# A minibinder at the surface of a bacterial phosphatase

The target is a serine/threonine protein phosphatase from Pseudomonadaceae. Its binding site consists mostly of loops, where a cluster of aspartates and several hydrophobic side chains lie among many arginines.

Target sequence: MQLLWRSCQGSERTSNNDAVAIARQGEWLLCHLVDAAARSDQSKIFAGHWASHIIGSLLQHPVNADQQAVLSIFAQEQRVLRQHFLGEIASYCLLRLNMRTRVAQVFHLGDCRVGLHQAEAIEWQTTPHTLDQQVQEGSRHVLTRSLSARRFVAPDIVEFEVPASRALLMATDGYWAESLKEGQTFTQTRDDASCLTLTTGEWAFTCQSDEDNAFVITK

Starting binder, 64 residues: QKYFLPIDIMDGPKEVYEYLKENPEINKKELEAMLKVVKEMEWEDPNDKKEVIEILKKFIEERK

Predicted complex (target, then binder):
């Protein structure tokens, strides 16, 4: 599996608060994308914490842990956030990909997206948790669900196949809403813009980021 | 652009009431989405959960 991480601080932001954590465990690939809201000077650290600690906790469990076990890990890690991250909010997507069967399982909360890319089209597999996507088209662009330190909300879960001929894309809304719709480079977005692209091939990780926000974790 | 339901950052019922009072433009469908999320949340104080639910139901009845 070839991985390309691209991440750029938004023009209207004082820091890049996007993060990704990546781990391999047997035939499984784990990717956890986090988009932290710009709420404090700790929001960048919070994004990295949530990205890496979920992956770290998953690596302490069997590769075939069921959905209930994964949800328990999310709940357990969320309860710890109060200690240092009380005012922080984020969106996230956790990908669990079996590289042999090519079945992807995604746990998501907020407005990050996961999709399948071929040629010029993206087939989104997740629906953002926003008022305009969940309640009414044309409504305000606000999150209906998010990660917060105060209260746990369980992520939604989707499962789909990843054909070998298609790339898997994980994106923050600065990428899928601003960059893709406008056809612009990452450096032109107002919000932090990030994308992890997974393509079939020999293992490789390429990082193109203006921030130290990619956490490759080995057991 | 506003990315949050502020209830995720509010401590309890008092802040929820004041926010809803100060933001009358929040419509019934939006309040119902907030109520659904509040019911799904894990609350440290179950009395706070009950009170927030009742506040949301009251505003839902009053709005269009």
């Amino acid at each position: 599996m070839q991985l390309l991480w691209r991440s750029c601080q938004g023009s209207e932001r004082t820091s890049n608060n996007d993060a990704v954590a990546i781990a391999r465990q047997g035939e499984w690939l784990l990717c956890h994308l986090v988009d932290a809201a710009a709420r404090s000077d700790q929001s960048k650290i919070f994004a990295g914490h949530w990205a890496s600690h979920i992956i770290g906790s998953l690596l302490q469990h069997p590769v075939n842990a069921d959905q209930q076990a994964v949800l328990s890990i999310f709940a357990q890690e969320q309860r710890v956030l109060r200690q240092h991250f009380l005012g922080e909010i984020a969106s996230y997507c956790l990908l669990r990909l079996n590289m042999r069967t090519r079945v992807a399982q995604v746990f998501h909360l907020g407005d990050c997206r996961v999709g399948l890319h071929q040629a010029e089209a993206i087939e989104w597999q997740t629906t953002p948790h926003t008022l305009d996507q969940q309640v009414q088209e044309g409504s305000r662009h606000v999150l209906t669900r998010s990660l917060s330190a105060r209260r746990f909300v369980a992520p939604d879960i989707v499962e789909f196949e990843v054909p070998a001929s298609r790339a898997l894309l994980m994106a923050t809304d600065g990428y899928w809403a601003e960059s893709l719709k406008e056809g612009q480079t990452f450096t032109q977005t107002r919000d932090d813009a990030s994308c992890l692209t997974l393509t079939t091939g020999e293992w490789a990780f390429t990082c193109q980021s203006d921030e130290d926000n990619a956490f490759v974790i080995t057991k | 652009q506003k990315y949050f339901l502020p209830i995720d950052i509010m401590d309890g019922p008092k802040e929820v009431y004041e926010y809803l009072k100060e933001n009358p433009e929040i419509n019934k469908k939006e309040l119902e989405a907030m109520l659904k999320v509040v019911k799904e949340m894990e609350w440290e104080d179950p009395n706070d959960k009950k009170e927030v639910i009742e506040i949301l139901k009251k505003f839902i009845e009053e709005r269009k």

All structures and outcomes here are computed predictions, with no experiment behind them. Mutations always refer to the binder, and each variant is compared with the current lead, initially the starting sequence.

## Around the target's arginines

Would E40N+W43Y strengthen the binder's grip on the target? No, the predicted grip is far weaker. In the lead, E40 in helix 2 forms a salt bridge with target R145, and loop residue W43 rests against target R151. The variant cannot be placed reliably, so we can only suspect the lost charge, the smaller ring or both.

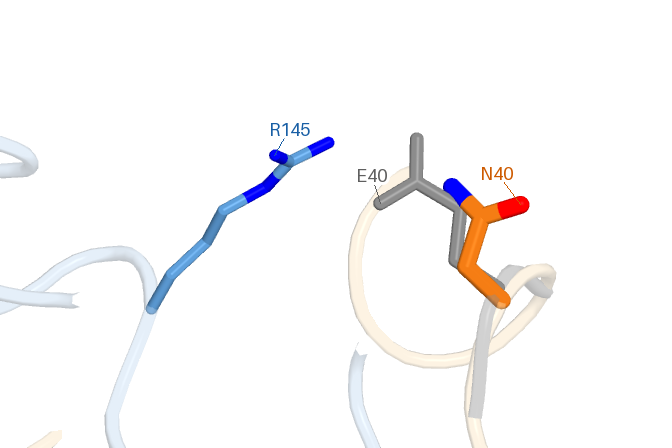
E40N laid onto the lead's pose near target R145, with the old side chain gray, the new one orange and target residues blue. Each close-up shows one of several predicted models, with close polar atoms joined by dashes; the text counts only contacts that most of the models share.

Does I9W strengthen binding? No, predicted binding gets weaker. I9, in the binder's N-terminal loop, makes a hydrophobic contact with target I89. Tryptophan may be too bulky here, though the variant yields no dependable pose to check.

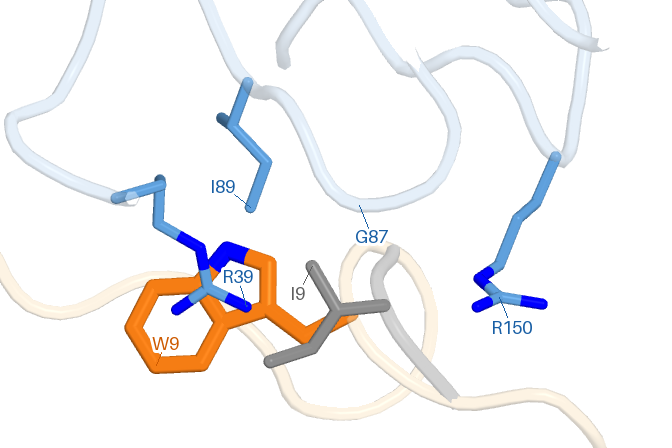
I9W with target R39, G87, I89 and R150.

Is binding lower or higher after I9L? Higher, by prediction, and this variant becomes the current lead. Where isoleucine touched target I89, leucine lies against target R39. Nearby, binder K2, Y3 and D8 gain contacts with target L143, V142 and S148 respectively, while binder F4 loses target L143. Moving the branch point without adding bulk may let the loop settle better.

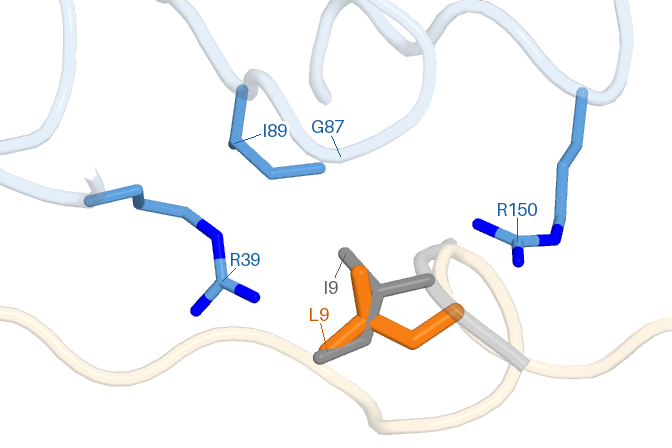
I9L with target R39, G87, I89 and R150.

Does D11Q weaken binding? Yes, predicted binding falls sharply. The binder's loop residue D11 pairs with target R150, and a neutral amide cannot replace that salt bridge. This is a likely cause, although the variant's placement is uncertain.

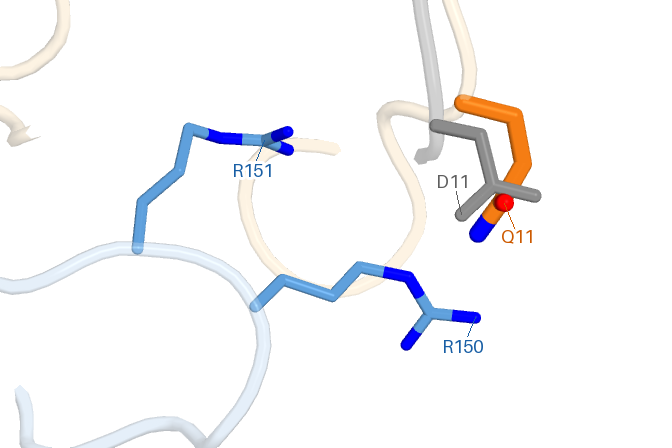
D11Q laid onto the lead's pose beside target R150 and R151.

## The N-terminal loop and the helices

How does binding shift, if at all, with F4D+E40K? It shifts far downward in the prediction, and no trustworthy pose emerges. The lead's F4 nestles against target R39 and I89, while its E40 pairs with target R145. Replacing the ring with a charge could be costly, as could facing an arginine with lysine; we cannot separate the two.

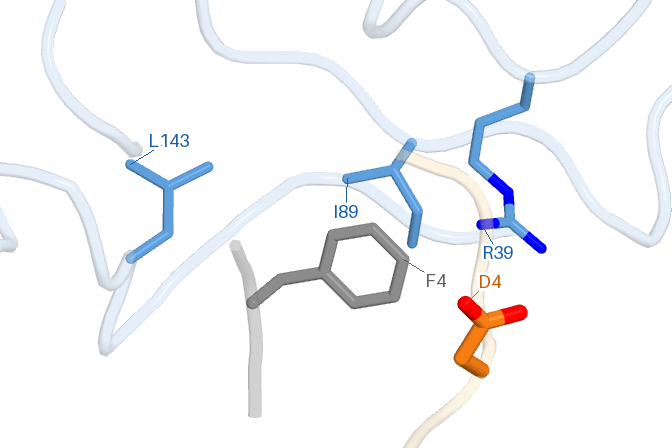
F4D laid onto the lead's pose among target R39, I89 and L143.

Would Y3S+K36D tighten the grip? No, predicted binding stays roughly where it was, and the lead stands. Serine gives up Y3's packing against target V142 and its backbone hydrogen bond to H141, but keeps the one to L143. In helix 2, K36 only grazed target Q134, and aspartate finds no lasting partner. Binder L9 gains contact with target I89, perhaps offsetting the losses.

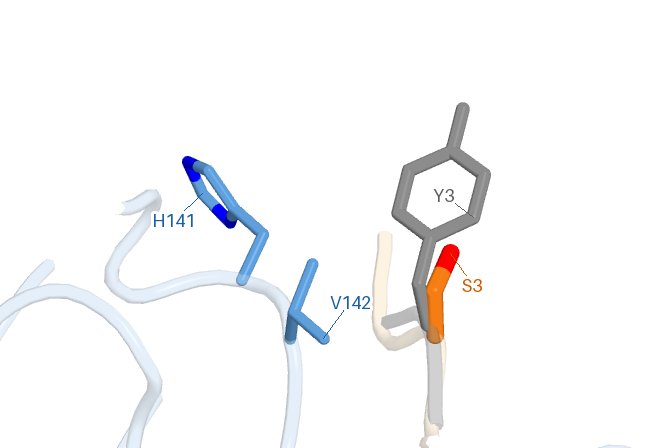
Y3S beside target H141 and V142.

Does K36D+V52T strengthen binding? Yes, modelled binding improves, and both mutations join the lead. Position 36 again loses its glancing contact with target Q134, and position 52, in helix 3, has no stable target contact before or after. Binder F4 regains target L143, while Y3 loses its backbone bond to target H141. These contacts do not clearly explain the gain.

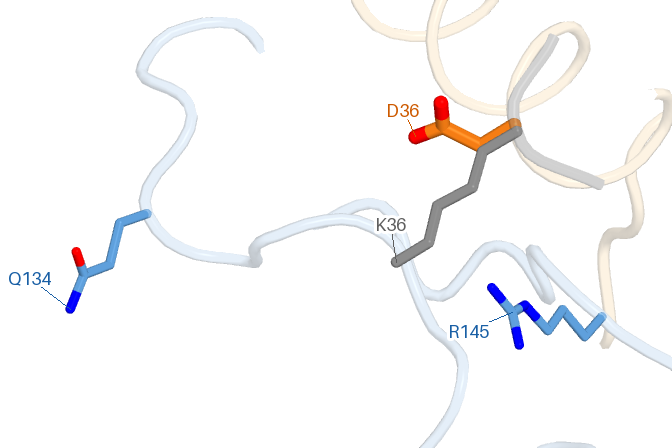
K36D with target Q134 and R145.

Is binding lower or higher after I7D? Much lower, as computed. The binder's I7 hydrogen-bonds to target R151 through its backbone, so a nearby arginine need not mean a place for an acid. Aspartate may disturb the loop's shape, but there is no reliable structure to tell us.

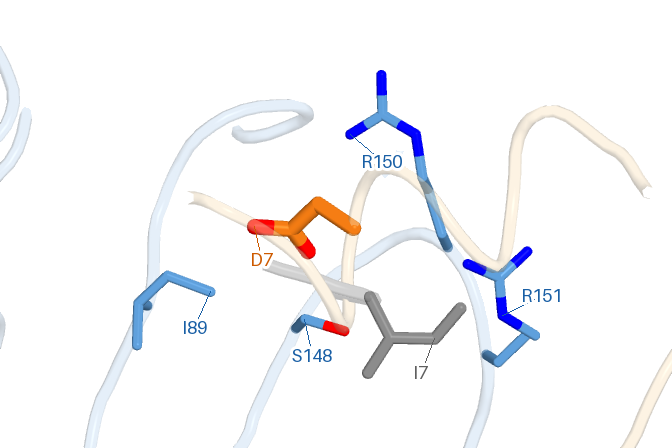
I7D laid onto the lead's pose near target I89, S148, R150 and R151.

## The two binding loops and their neighbours

How does binding shift with D11E+M41Q? The prediction shifts downward. E11 makes a backbone hydrogen bond to target R151 but lacks D11's salt bridge to R150. In the loop after helix 2, Q41 touches target R151 and V153 as methionine did, though with a more polar side chain. Binder L5 also loses its backbone bond to target L143, and binder V37 parts from target V153. Either mutation could be responsible.

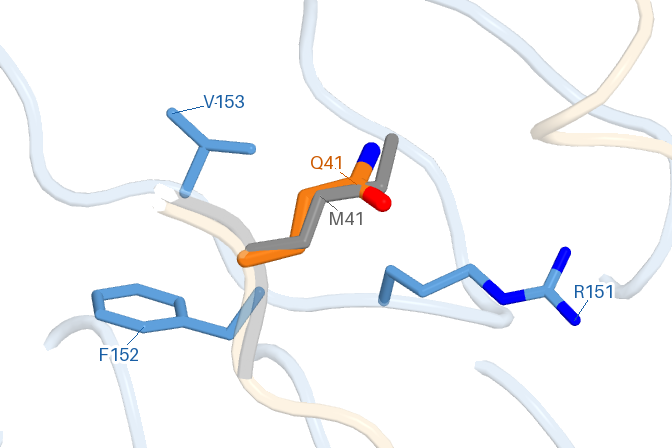
M41Q with target R151, F152 and V153.

Does K2V+F4V weaken binding? Yes, it is predicted to. The lead's K2 forms salt bridges with target D35, D111 and D173. Valine forfeits these, instead touching target V142 and bonding to the backbone of L143. At position 4, valine meets target L131 in place of R39, I89 and L143. Both losses plausibly matter, and gains elsewhere, including a salt bridge from binder E42 to target R79, apparently fail to compensate.

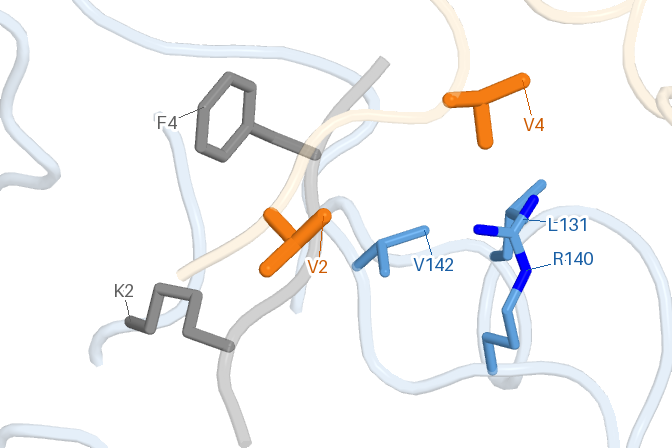
K2V+F4V with target L131, R140 and V142, the old binder laid onto the new pose.

Would K28L+E44D strengthen the grip? Yes, the computed grip is stronger, and both mutations are carried forward. Loop position 44 keeps its salt bridge to target R82 with a shorter side chain, while position 28 in helix 2 has no persistent target contact either way. A less flexible acid or a steadier helix might help, but the contacts leave the cause open.

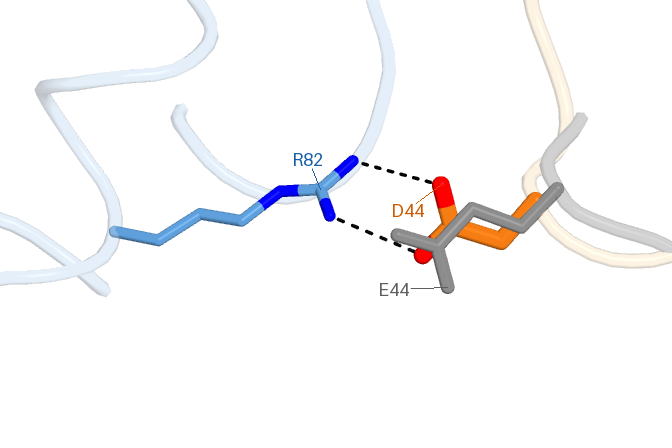
E44D beside target R82.

Does L5M+M41W strengthen binding? No, binding is expected to weaken. M5 still touches target T144 and reaches L131, but lacks leucine's backbone bond to L143. W41 retains methionine's partners, target R151 and V153. Meanwhile binder D8, L9 and V37 lose contact with target S148, R39 and V153 respectively, suggesting that one or both replacements unsettle the surrounding fit.

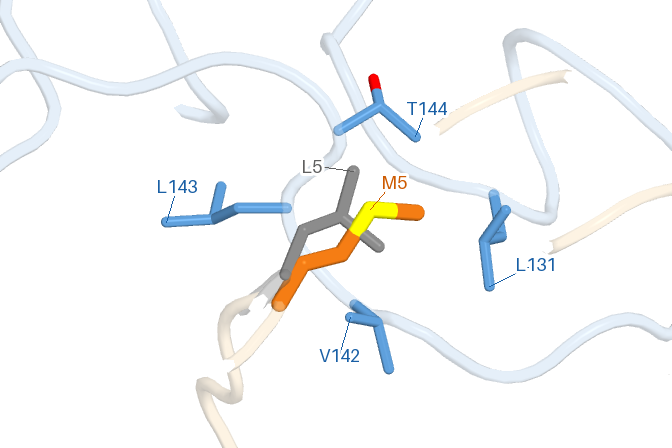
L5M with target L131, V142, L143 and T144.

Is binding lower or higher after F4L? Lower, the prediction says. Leucine leaves phenylalanine's place against target R39, I89 and L143 for L131 and V142. Binder Y3 takes over the I89 and L143 packing but loses its backbone bond to the latter, and binder K2 loses its salt bridge to target D111. The ring at position 4 seems to hold this stretch in register.

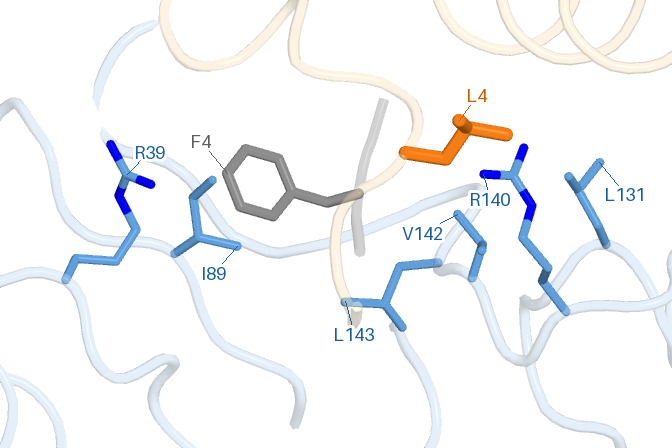
F4L with target R39, I89, L131, R140, V142 and L143.

Does Y3F+E40W weaken binding? Yes, the predicted loss is large. F3 keeps tyrosine's contacts and adds a backbone bond to target H141. W40, however, loses the salt bridge to target R145 and merely brushes F152 and V153, while binder F4, E30 and V37 each lose packing. Position 40 is the likelier culprit, though it is never changed alone.

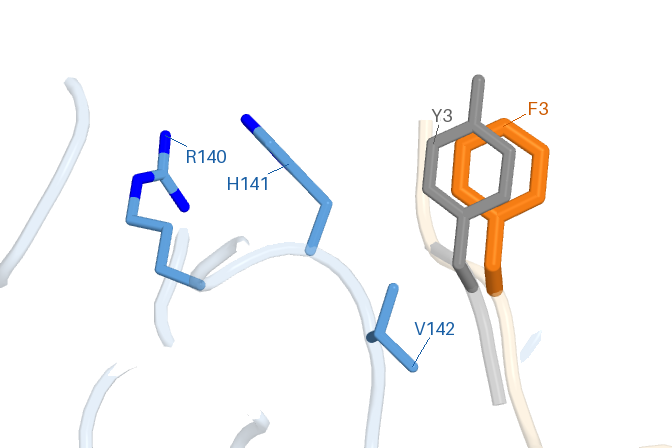
Y3F with target R140, H141 and V142.

Which way, if any, does D11E+W43Y move binding? Downward, in the model. Y43 lies against target R151 as tryptophan did. E11 keeps the backbone bond to that arginine but again misses the salt bridge to target R150. Length may therefore matter as well as charge, although the smaller ring at 43 could contribute.

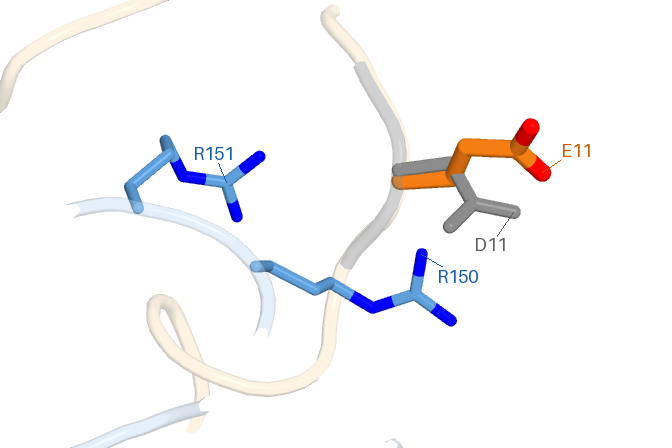
D11E beside target R150 and R151.

## Helix 3 and the middle of the N-terminal loop

Would N47E strengthen the binder's hold? No, predicted binding is about the same, so the lead keeps asparagine. Neither side chain at this helix 3 position engages the target consistently, which probably explains why the added charge matters little.

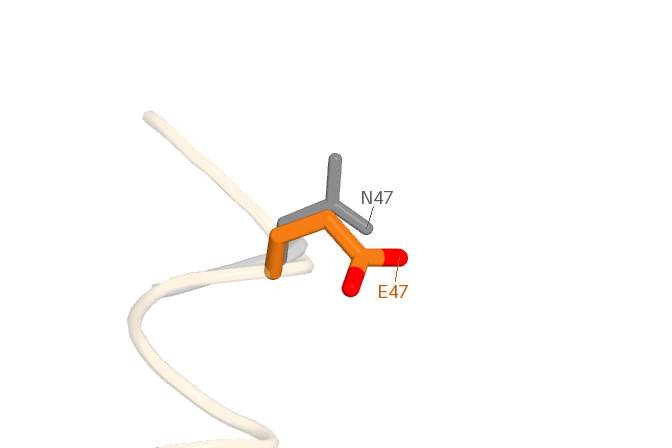
N47E, with no target residue close enough to draw.

Does D8A strengthen binding? No, modelled binding weakens. The binder's D8 hydrogen-bonds to target S146 and sits against I89 and S148, whereas alanine holds no stable contact. The pose shifts, and the backbone bond from binder Y3 to target L143 passes to K2. Aspartate thus appears to help position the loop.

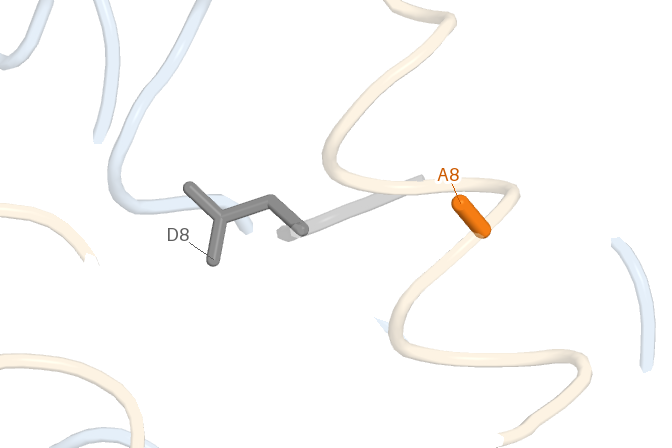
D8A, with the old binder laid onto the new pose and no target residue close enough to draw.

## The whole interface

The best design carries I9L+K28L+K36D+E44D+V52T. Its predicted binding is far better than the start's, and its interface is modelled with confidence.

Final sequence: QKYFLPIDLMDGPKEVYEYLKENPEINLKELEAMLDVVKEMEWDDPNDKKETIEILKKFIEERK

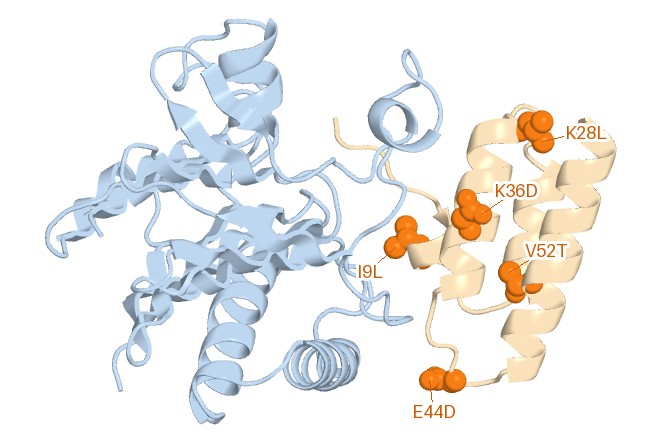
The final complex, with the target pale blue, the binder pale orange and side chains that differ from the start as orange spheres.

So what does this target want? The predictions favor an N-terminal loop whose backbone pairs with target L143 through positions 3 and 5. Along it, they prefer lysine at 2 for target D35, D111 and D173, phenylalanine at 4 for R39, I89 and L143, and leucine at 9 for R39, G87 and I89. Short acids suit position 8, facing target S146, and position 11, facing target R150.

Farther along the binder, they favor acids at 40 and 44 for target R145 and R82, with methionine at 41 and tryptophan at 43 against target R151. These preferences, like that at position 2, rest on paired mutations and are less certain.

The predictions argue against tryptophan at 9, a non-aromatic residue at 4, aspartate at 7, and giving up the acids at 8, 11 or 40. Even on this arginine-rich surface, negative charge appears to help only where its position and reach match a partner.